Designing a minibinder for DNA polymerase epsilon subunit 3 from Taeniidae

Target sequence: MVSREARSALSKAASSFVLCVTSMASIHCEAGKRKTLAASDVIGALRDMQFGHFESPLLQFLESYRELTAAKKASKRSLTSTGEASGMTEDMDESM

Starting binder: SDELFALYMRSGNPEVKKILAYALNGKIDGVENIVKHKTGDDEDELEEIIALILSALRLSGALEDFSEEEYDEMLSDVIDDVLEELEALAQ

This is the structural model for those sequences.
Amino acid sequence: MVSREARSALSKAASSFVLCVTSMASIHCEAGKRKTLAASDVIGALRDMQFGHFESPLLQFLESYRELTAAKKASKRSLTSTGEASGMTEDMDESM
Amino acid sequence: SDELFALYMRSGNPEVKKILAYALNGKIDGVENIVKHKTGDDEDELEEIIALILSALRLSGALEDFSEEEYDEMLSDVIDDVLEELEALAQ
Repeated sequence: MVSREARSALSKAASSFVLCVTSMASIHCEAGKRKTLAASDVIGALRDMQFGHFESPLLQFLESYRELTAAKKASKRSLTSTGEASGMTEDMDESM
Repeated sequence: SDELFALYMRSGNPEVKKILAYALNGKIDGVENIVKHKTGDDEDELEEIIALILSALRLSGALEDFSEEEYDEMLSDVIDDVLEELEALAQ
């Protein structure tokens, strides 16, 4: 059901939604006297935006995301160390 | 904007409609102060926050027809858009 035009519109909607949520999350961040947005601020914003029922699955996603990201960095570093060995190549870049 | 509104009007899923309504009425002025204080050094944390918000979009059902590859491309594009906004505000 999703056309190419709908995919493009959804991508623009995603960018706008991210900015909207981070704008509302800044209220939570400022209330905590912090300068850097945290995941808890985003969860609080989503709760205020009537998406409180997403909180549990979002927290589960966050835990999995952090594990996956850490595993990717460890795996990439291991492959780099095995391949080149002279290495200070602990952190190559954001290759995904 | 007209494409986004058309998508909103034809969406039958109430969760998706709520997200699209926010996207249509989104105002980023309040983010400027927080975003201005973030540096490029915090990209991993910012990417995590964007991924979290896009996961909410996914939970709504808006992305049910996306493959994992299409979702990853959208995530990368959104991250780039937000980083461009950060650079513009830092000037």

All structures and outcomes here are computed rather than measured, with binding judged by scoring the interfaces of predicted complexes.

1. Q: What happens when the starting binder takes His37 to Lys, Ser55 to Ala and Ala56 to Leu? A: Predicted binding is about the same, so the starting binder remains the working design. In helix 3, His37 only grazes the target's Lys35, whereas lysine lies against Cys29 and Glu30 and hydrogen-bonds to the Arg34 backbone. In helix 4, Ala55 keeps the contact with target Phe61, and Leu56 additionally reaches Phe17 and Phe51. These extra contacts bring no net benefit.

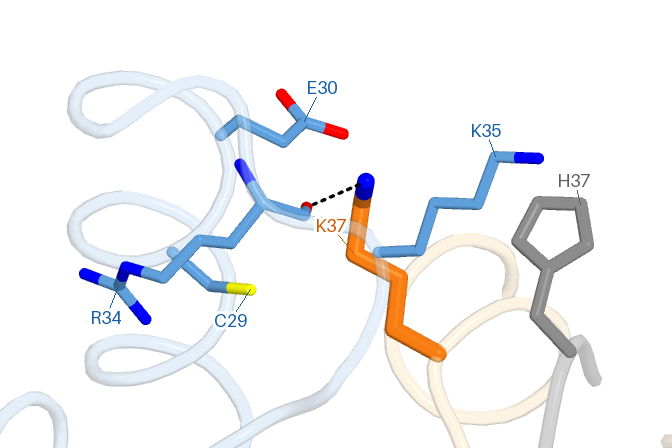
His37 to Lys, with the old side chain gray, the new one orange, and target Cys29, Glu30, Arg34 and Lys35 blue. In every panel, a dashed line is a polar contact in that particular model; only those that persist from model to model count as bonds in the text.

2. Q: How does the binder fare with Ile19 to Leu, Leu20 to Gln and Asp72 to Glu? A: The modelled interface deteriorates sharply, and the changes are dropped. In helix 2, Leu19 still meets target Phe17 and Phe51, while Gln20 loses leucine's slight touch on Ala13. Position 72 has no lasting target contact either way. Binder Leu4 and Ala23 also leave target Ala13, suggesting that the first two helices shift, though no single change can be blamed.

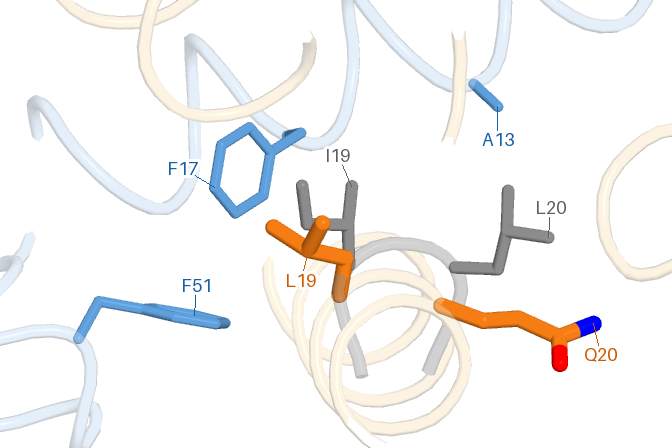
Ile19 to Leu and Leu20 to Gln, with target Ala13, Phe17 and Phe51.

3. Q: What about Leu20 to Lys, Glu48 to Arg and Asp81 to Glu? A: Predicted affinity is lower, and the working design stands. Glu48 in helix 4 forms a salt bridge with target Arg66; arginine puts a like charge there instead, a plausible penalty. Glu81 preserves the hydrogen bond to target Ser15. Lys20 makes no steady contact, and binder Leu4 and Leu7 lose target Ala13 and Leu10, as in the previous variant, so replacing Leu20 may also matter.

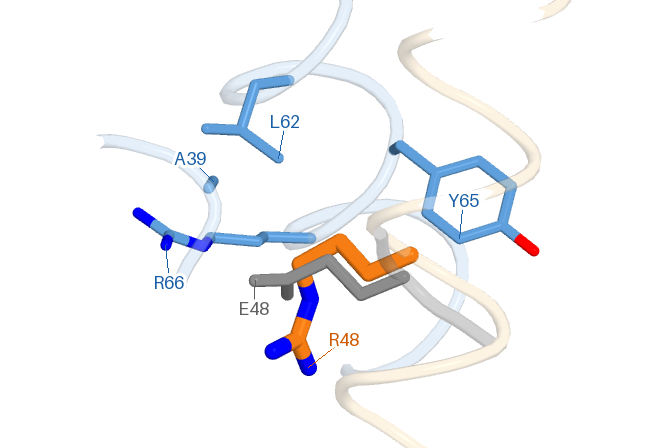
Glu48 to Arg, with target Leu62, Tyr65 and Arg66.

4. Q: What does Ile53 to Phe do on its own? A: Predicted binding is much weaker, so isoleucine stays. Both side chains reach from helix 4 to target Phe17, Val18, Val21 and Val42. With phenylalanine, however, binder Tyr22, Ile50 and Ala56 lose target Cys20, Val18 and Leu46, respectively. The rigid ring is probably too bulky for this hydrophobic pocket and pries the surrounding surfaces apart.

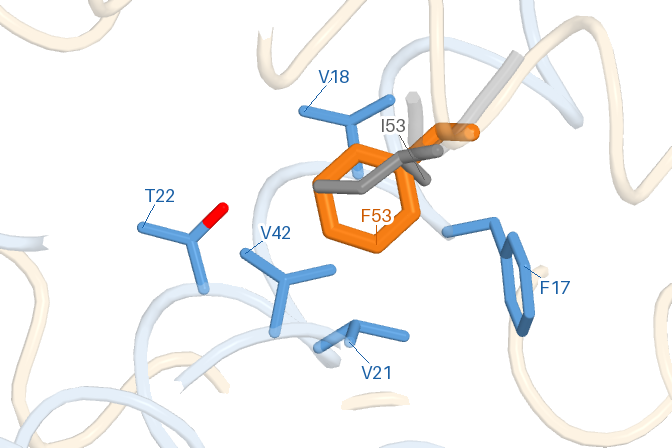
Ile53 to Phe, with target Phe17, Val18, Val21 and Val42.

5. Q: What is the effect of Ala56 to Leu alone? A: The variant is level by the score and is not adopted. Alanine touches target Leu46, Phe54 and Leu58; leucine gives up Leu58 but adds Phe17 and Phe51. This largely aromatic pocket appears to have room for a bigger hydrophobic side chain, although filling it earns nothing by itself.

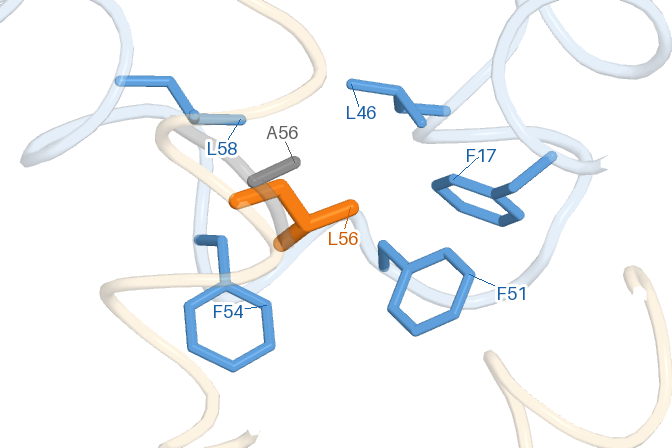
Ala56 to Leu, with target Phe17, Leu46, Phe51, Phe54 and Leu58.

6. Q: What if Asn33 to Leu and Asp41 to Met accompany Ala56 to Leu? A: The modelled interface improves, and this becomes the working design. Neither Asn33 in helix 3 nor Asp41 in the following loop holds a target contact. Leu33 now rests on target Ser26, Ile27 and Glu30, and Met41 on Thr36 and Leu37. Since Leu56 alone is neutral, the gain probably involves one or both of these new hydrophobic contacts.

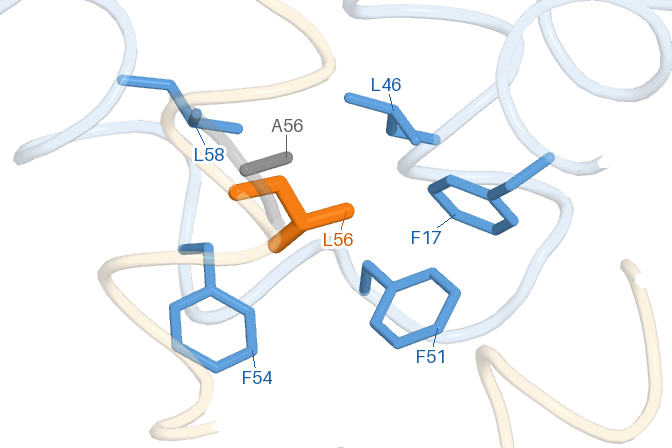
Ala56 to Leu, with target Phe17, Leu46, Phe51, Phe54 and Leu58.

7. Q: What comes of Asp29 to Ile, Ile34 to Leu and Ala51 to Arg? A: Predicted affinity is higher, and all three are carried forward. Loop residue 29, previously without a steady contact, now hydrogen-bonds through its backbone to target Ser23. Leu34 retains isoleucine's contacts with target Thr22, Ser23 and Ser26, and Arg51 retains alanine's with Phe61 and Tyr65. A better-seated loop could explain the gain, but the changes are not tested separately.

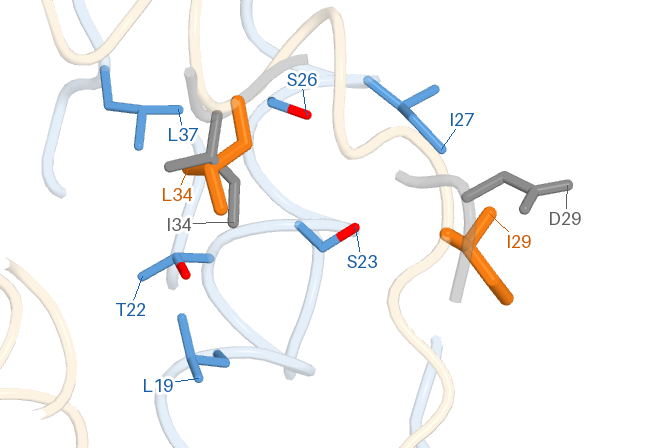
Ile34 to Leu and Asp29 to Ile, with target Thr22, Ser23 and Ser26.

8. Q: How does Ser55 to Ala compare with the working design? A: Predicted binding holds steady, and serine is retained. Either small side chain sits against target Phe61, and the neighbouring binder Leu56 picks up Leu58. The serine hydroxyl makes no hydrogen bond to the target, which may be why removing it costs nothing.

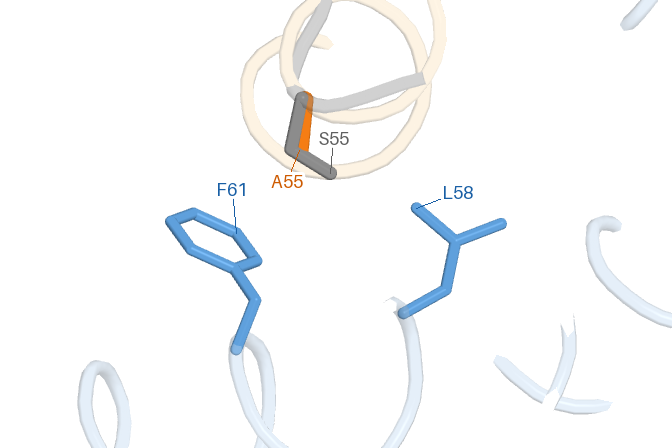
Ser55 to Ala, with target Leu58 and Phe61.

9. Q: What follows from Leu34 to Gln, His37 to Asn and Glu47 to Tyr? A: The variant is inferior by the score and is set aside. Gln34 loses leucine's hold on target Thr22, Ser23 and Ser26. Asn37 loses histidine's contacts, including hydrogen bonds to target Glu30 and the backbone of Arg34 and Lys35. Tyr47, like glutamate, just brushes target Tyr65. Helix 3 seems to come loose, perhaps because polar glutamine replaces a hydrophobic anchor, though that change is not isolated.

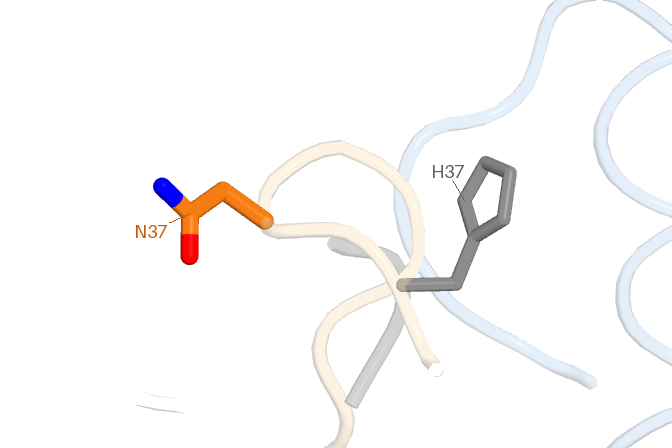
His37 to Asn, with the old binder laid onto the new pose and no target residue close enough to draw.

10. Q: And His37 to Lys by itself? A: Predicted affinity is essentially unchanged, so histidine stays. Lysine replaces the hydrogen bond to target Glu30 with a salt bridge and still bonds to the Arg34 backbone. Meanwhile, binder Lys36 loses its own salt bridge to Glu30, so one charge pair may simply be traded for another.

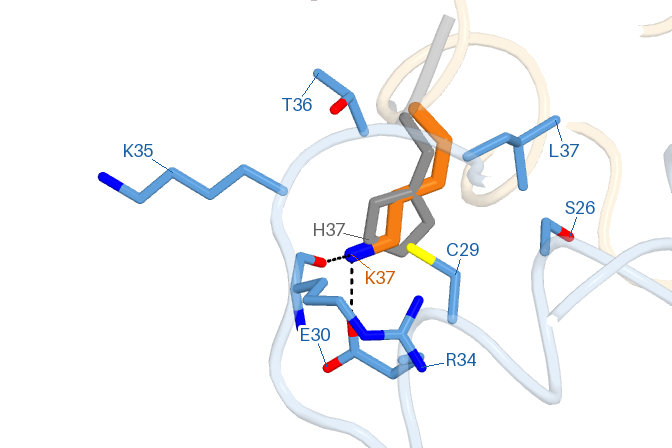
His37 to Lys, with target Ser26, Cys29, Glu30, Arg34 and Leu37.

11. Q: What does Lys38 to Val do? A: Predicted binding is stronger, and valine joins the working design. Lysine at this helix 3 position has no steady partner, whereas valine nestles against target Leu37. Binder His37 also gains a backbone-to-backbone hydrogen bond with that leucine. A compact nonpolar side chain probably settles this edge of the interface, outweighing small contact losses elsewhere.

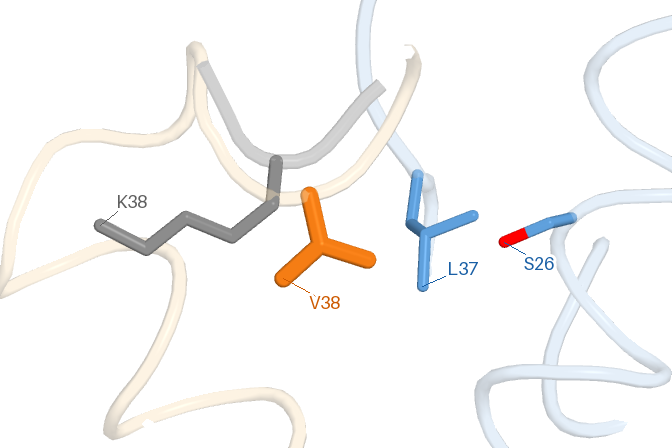
Lys38 to Val, with target Ser26 and Leu37.

12. Q: How does Glu85 to Ile turn out? A: The modelled interface is no better or worse, and glutamate remains. Both residues lean from helix 5 onto target Leu19. Isoleucine looks the more natural partner, but the carbon portion of glutamate may already supply what this contact needs.

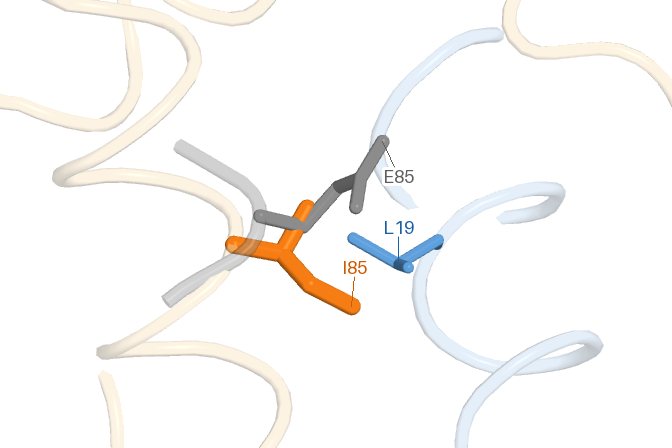
Glu85 to Ile, with target Leu19.

13. Q: What is the result of Val78 to Tyr? A: Predicted affinity is far lower, so valine is kept. From helix 5, valine fits against target Ala14, Ser15 and Val18. Tyrosine touches Ser11 and Ala14 instead, while binder Glu70 and Asp81 lose packing against target Arg7 and Ser15. The helices probably lie too close here to accommodate a large ring.

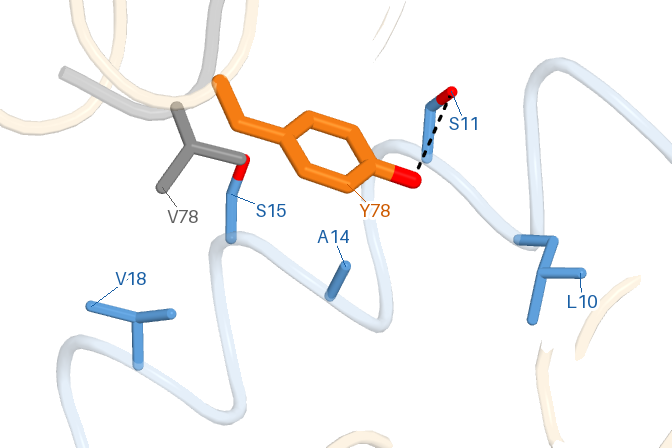
Val78 to Tyr, with target Ser11, Ala14, Ser15 and Val18.

14. Q: Where does Asp65 to Phe leave the design? A: It is about even by the score, and the change is not taken up. This loop residue touches target Val2 as either aspartate or phenylalanine, and nothing else is gained. The target's N-terminal end may be too flexible to reward a hydrophobic partner.

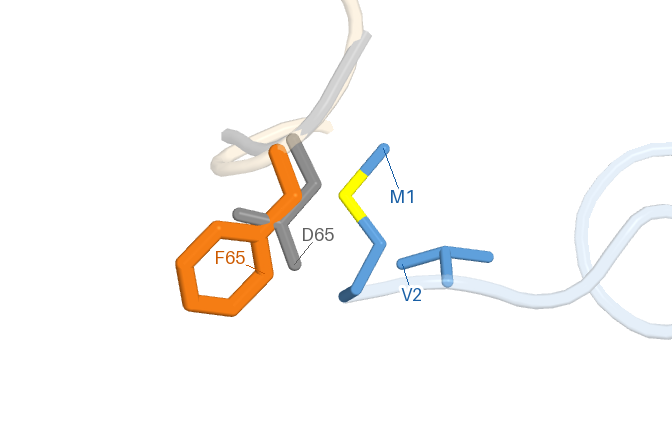
Asp65 to Phe, with target Met1 and Val2.

15. Q: What happens with Lys36 to Arg, Arg51 to Asn and Asp65 to Gly? A: Predicted binding hardly moves, leaving the working design as it is. Arg36 preserves the salt bridge to target Glu30. Asn51 keeps target Tyr65 but loses Phe61, and Gly65 only skims Val2. Binder Glu47 gains a hydrogen bond to target Tyr65, so small gains and losses may cancel.

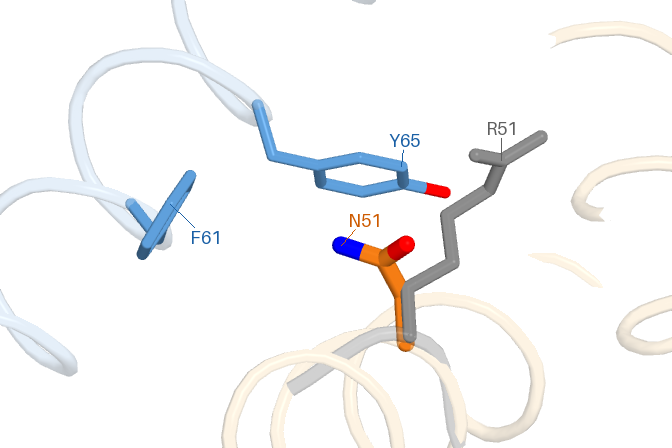
Arg51 to Asn, with target Phe61 and Tyr65.

16. Q: What does Leu33 to Met bring? A: The modelled interface is comparable, and leucine stays. Methionine covers the same target residues, Ile27 and Glu30, with no difference elsewhere. This patch seems to accept either medium-sized hydrophobic side chain.

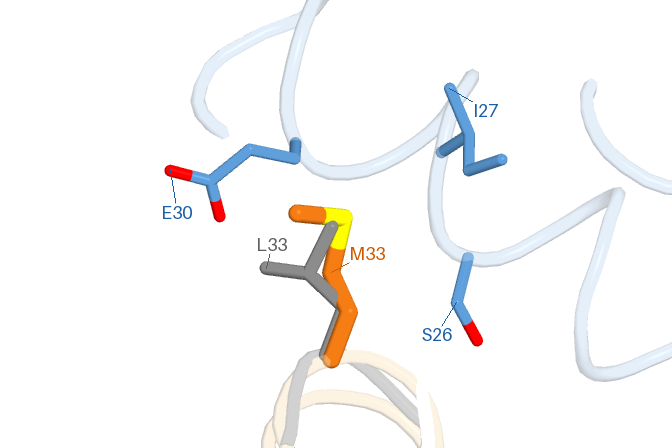
Leu33 to Met, with target Ser26, Ile27 and Glu30.

17. Q: How do His37 to Ala, Val38 to Ile and Arg51 to Lys fare together? A: Predicted affinity is similar, and none is carried forward. Ala37 gives up histidine's hydrogen bonds and touches only target Leu37. Ile38 keeps valine's contact with that leucine, and Lys51 still lies on target Phe61 and Tyr65. Histidine's polar network therefore seems dispensable, unless the other changes compensate for it.

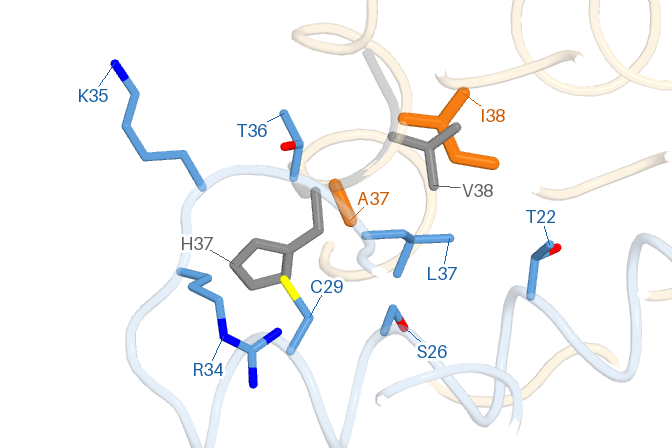
His37 to Ala and Val38 to Ile, with target Ser26, Cys29, Arg34, Lys35 and Leu37.

18. Q: What about Ser55 to Gly? A: The variant ties by the score, so serine remains. Glycine loses target Phe61 and only grazes Leu58, while binder Leu56 gains Leu58 and Ile49 gains Ala38. Together with the alanine result, this suggests that the small side chain here contributes little.

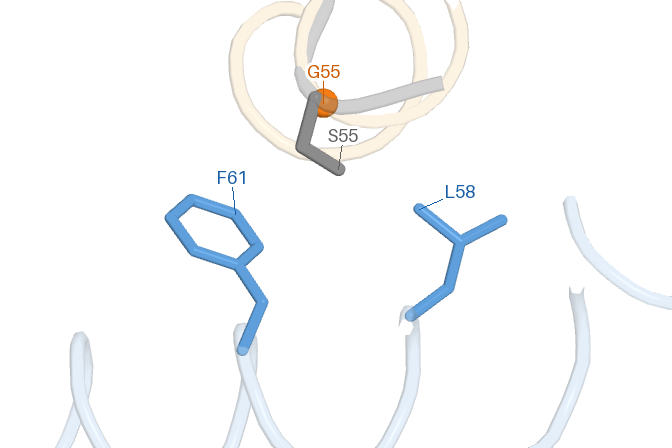
Ser55 to Gly, with target Leu58 and Phe61.

The best design is variant 11, which has a confidently modelled interface and far stronger predicted binding than the start. It carries Asp29 to Ile, Asn33 to Leu, Ile34 to Leu, Lys38 to Val, Asp41 to Met, Ala51 to Arg and Ala56 to Leu.

Final sequence: SDELFALYMRSGNPEVKKILAYALNGKIIGVELLVKHVTGMDEDELEEIIRLILSLLRLSGALEDFSEEEYDEMLSDVIDDVLEELEALAQ

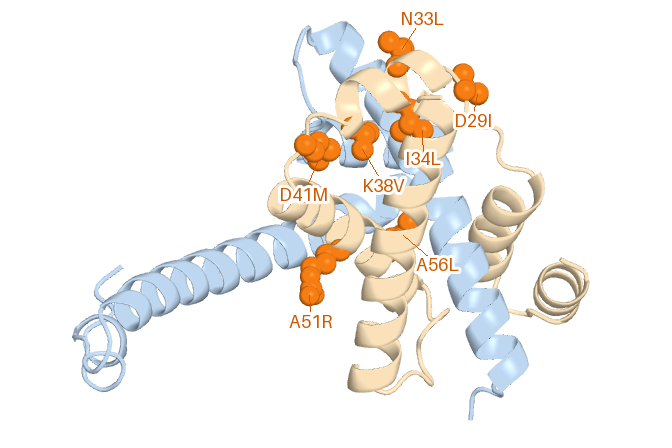
The whole final complex, with the target pale blue, the binder pale orange and side chains that differ from the start as orange spheres.

For this target, the predictions favor a closely fitted hydrophobic core. Binder Leu52, Ile53, Leu56, Leu57 and Leu59 cover the surface around target Phe17, Val42, Phe54 and Leu58, flanked by binder Ile19, Tyr22 and Val78. Positions 53 and 78 do best with compact, branched side chains, and an aromatic ring at either is strongly disfavored.

The predicted gains come with hydrophobic residues in and around helix 3: Leu or Met at 33 against target Ile27, Met at 41 and Val or Ile at 38 against target Leu37, and Ile at 29 beside target Ser23. Of these, only Val38 is shown to help on its own.

The predictions also favor keeping Glu48 opposite target Arg66 and hydrophobic residues at binder positions 20 and 34, although that evidence comes from combined changes. Binder positions 37, 51, 55, 65 and 85 tolerate several side chains, and extra contacts or greater hydrophobicity there need not strengthen predicted binding.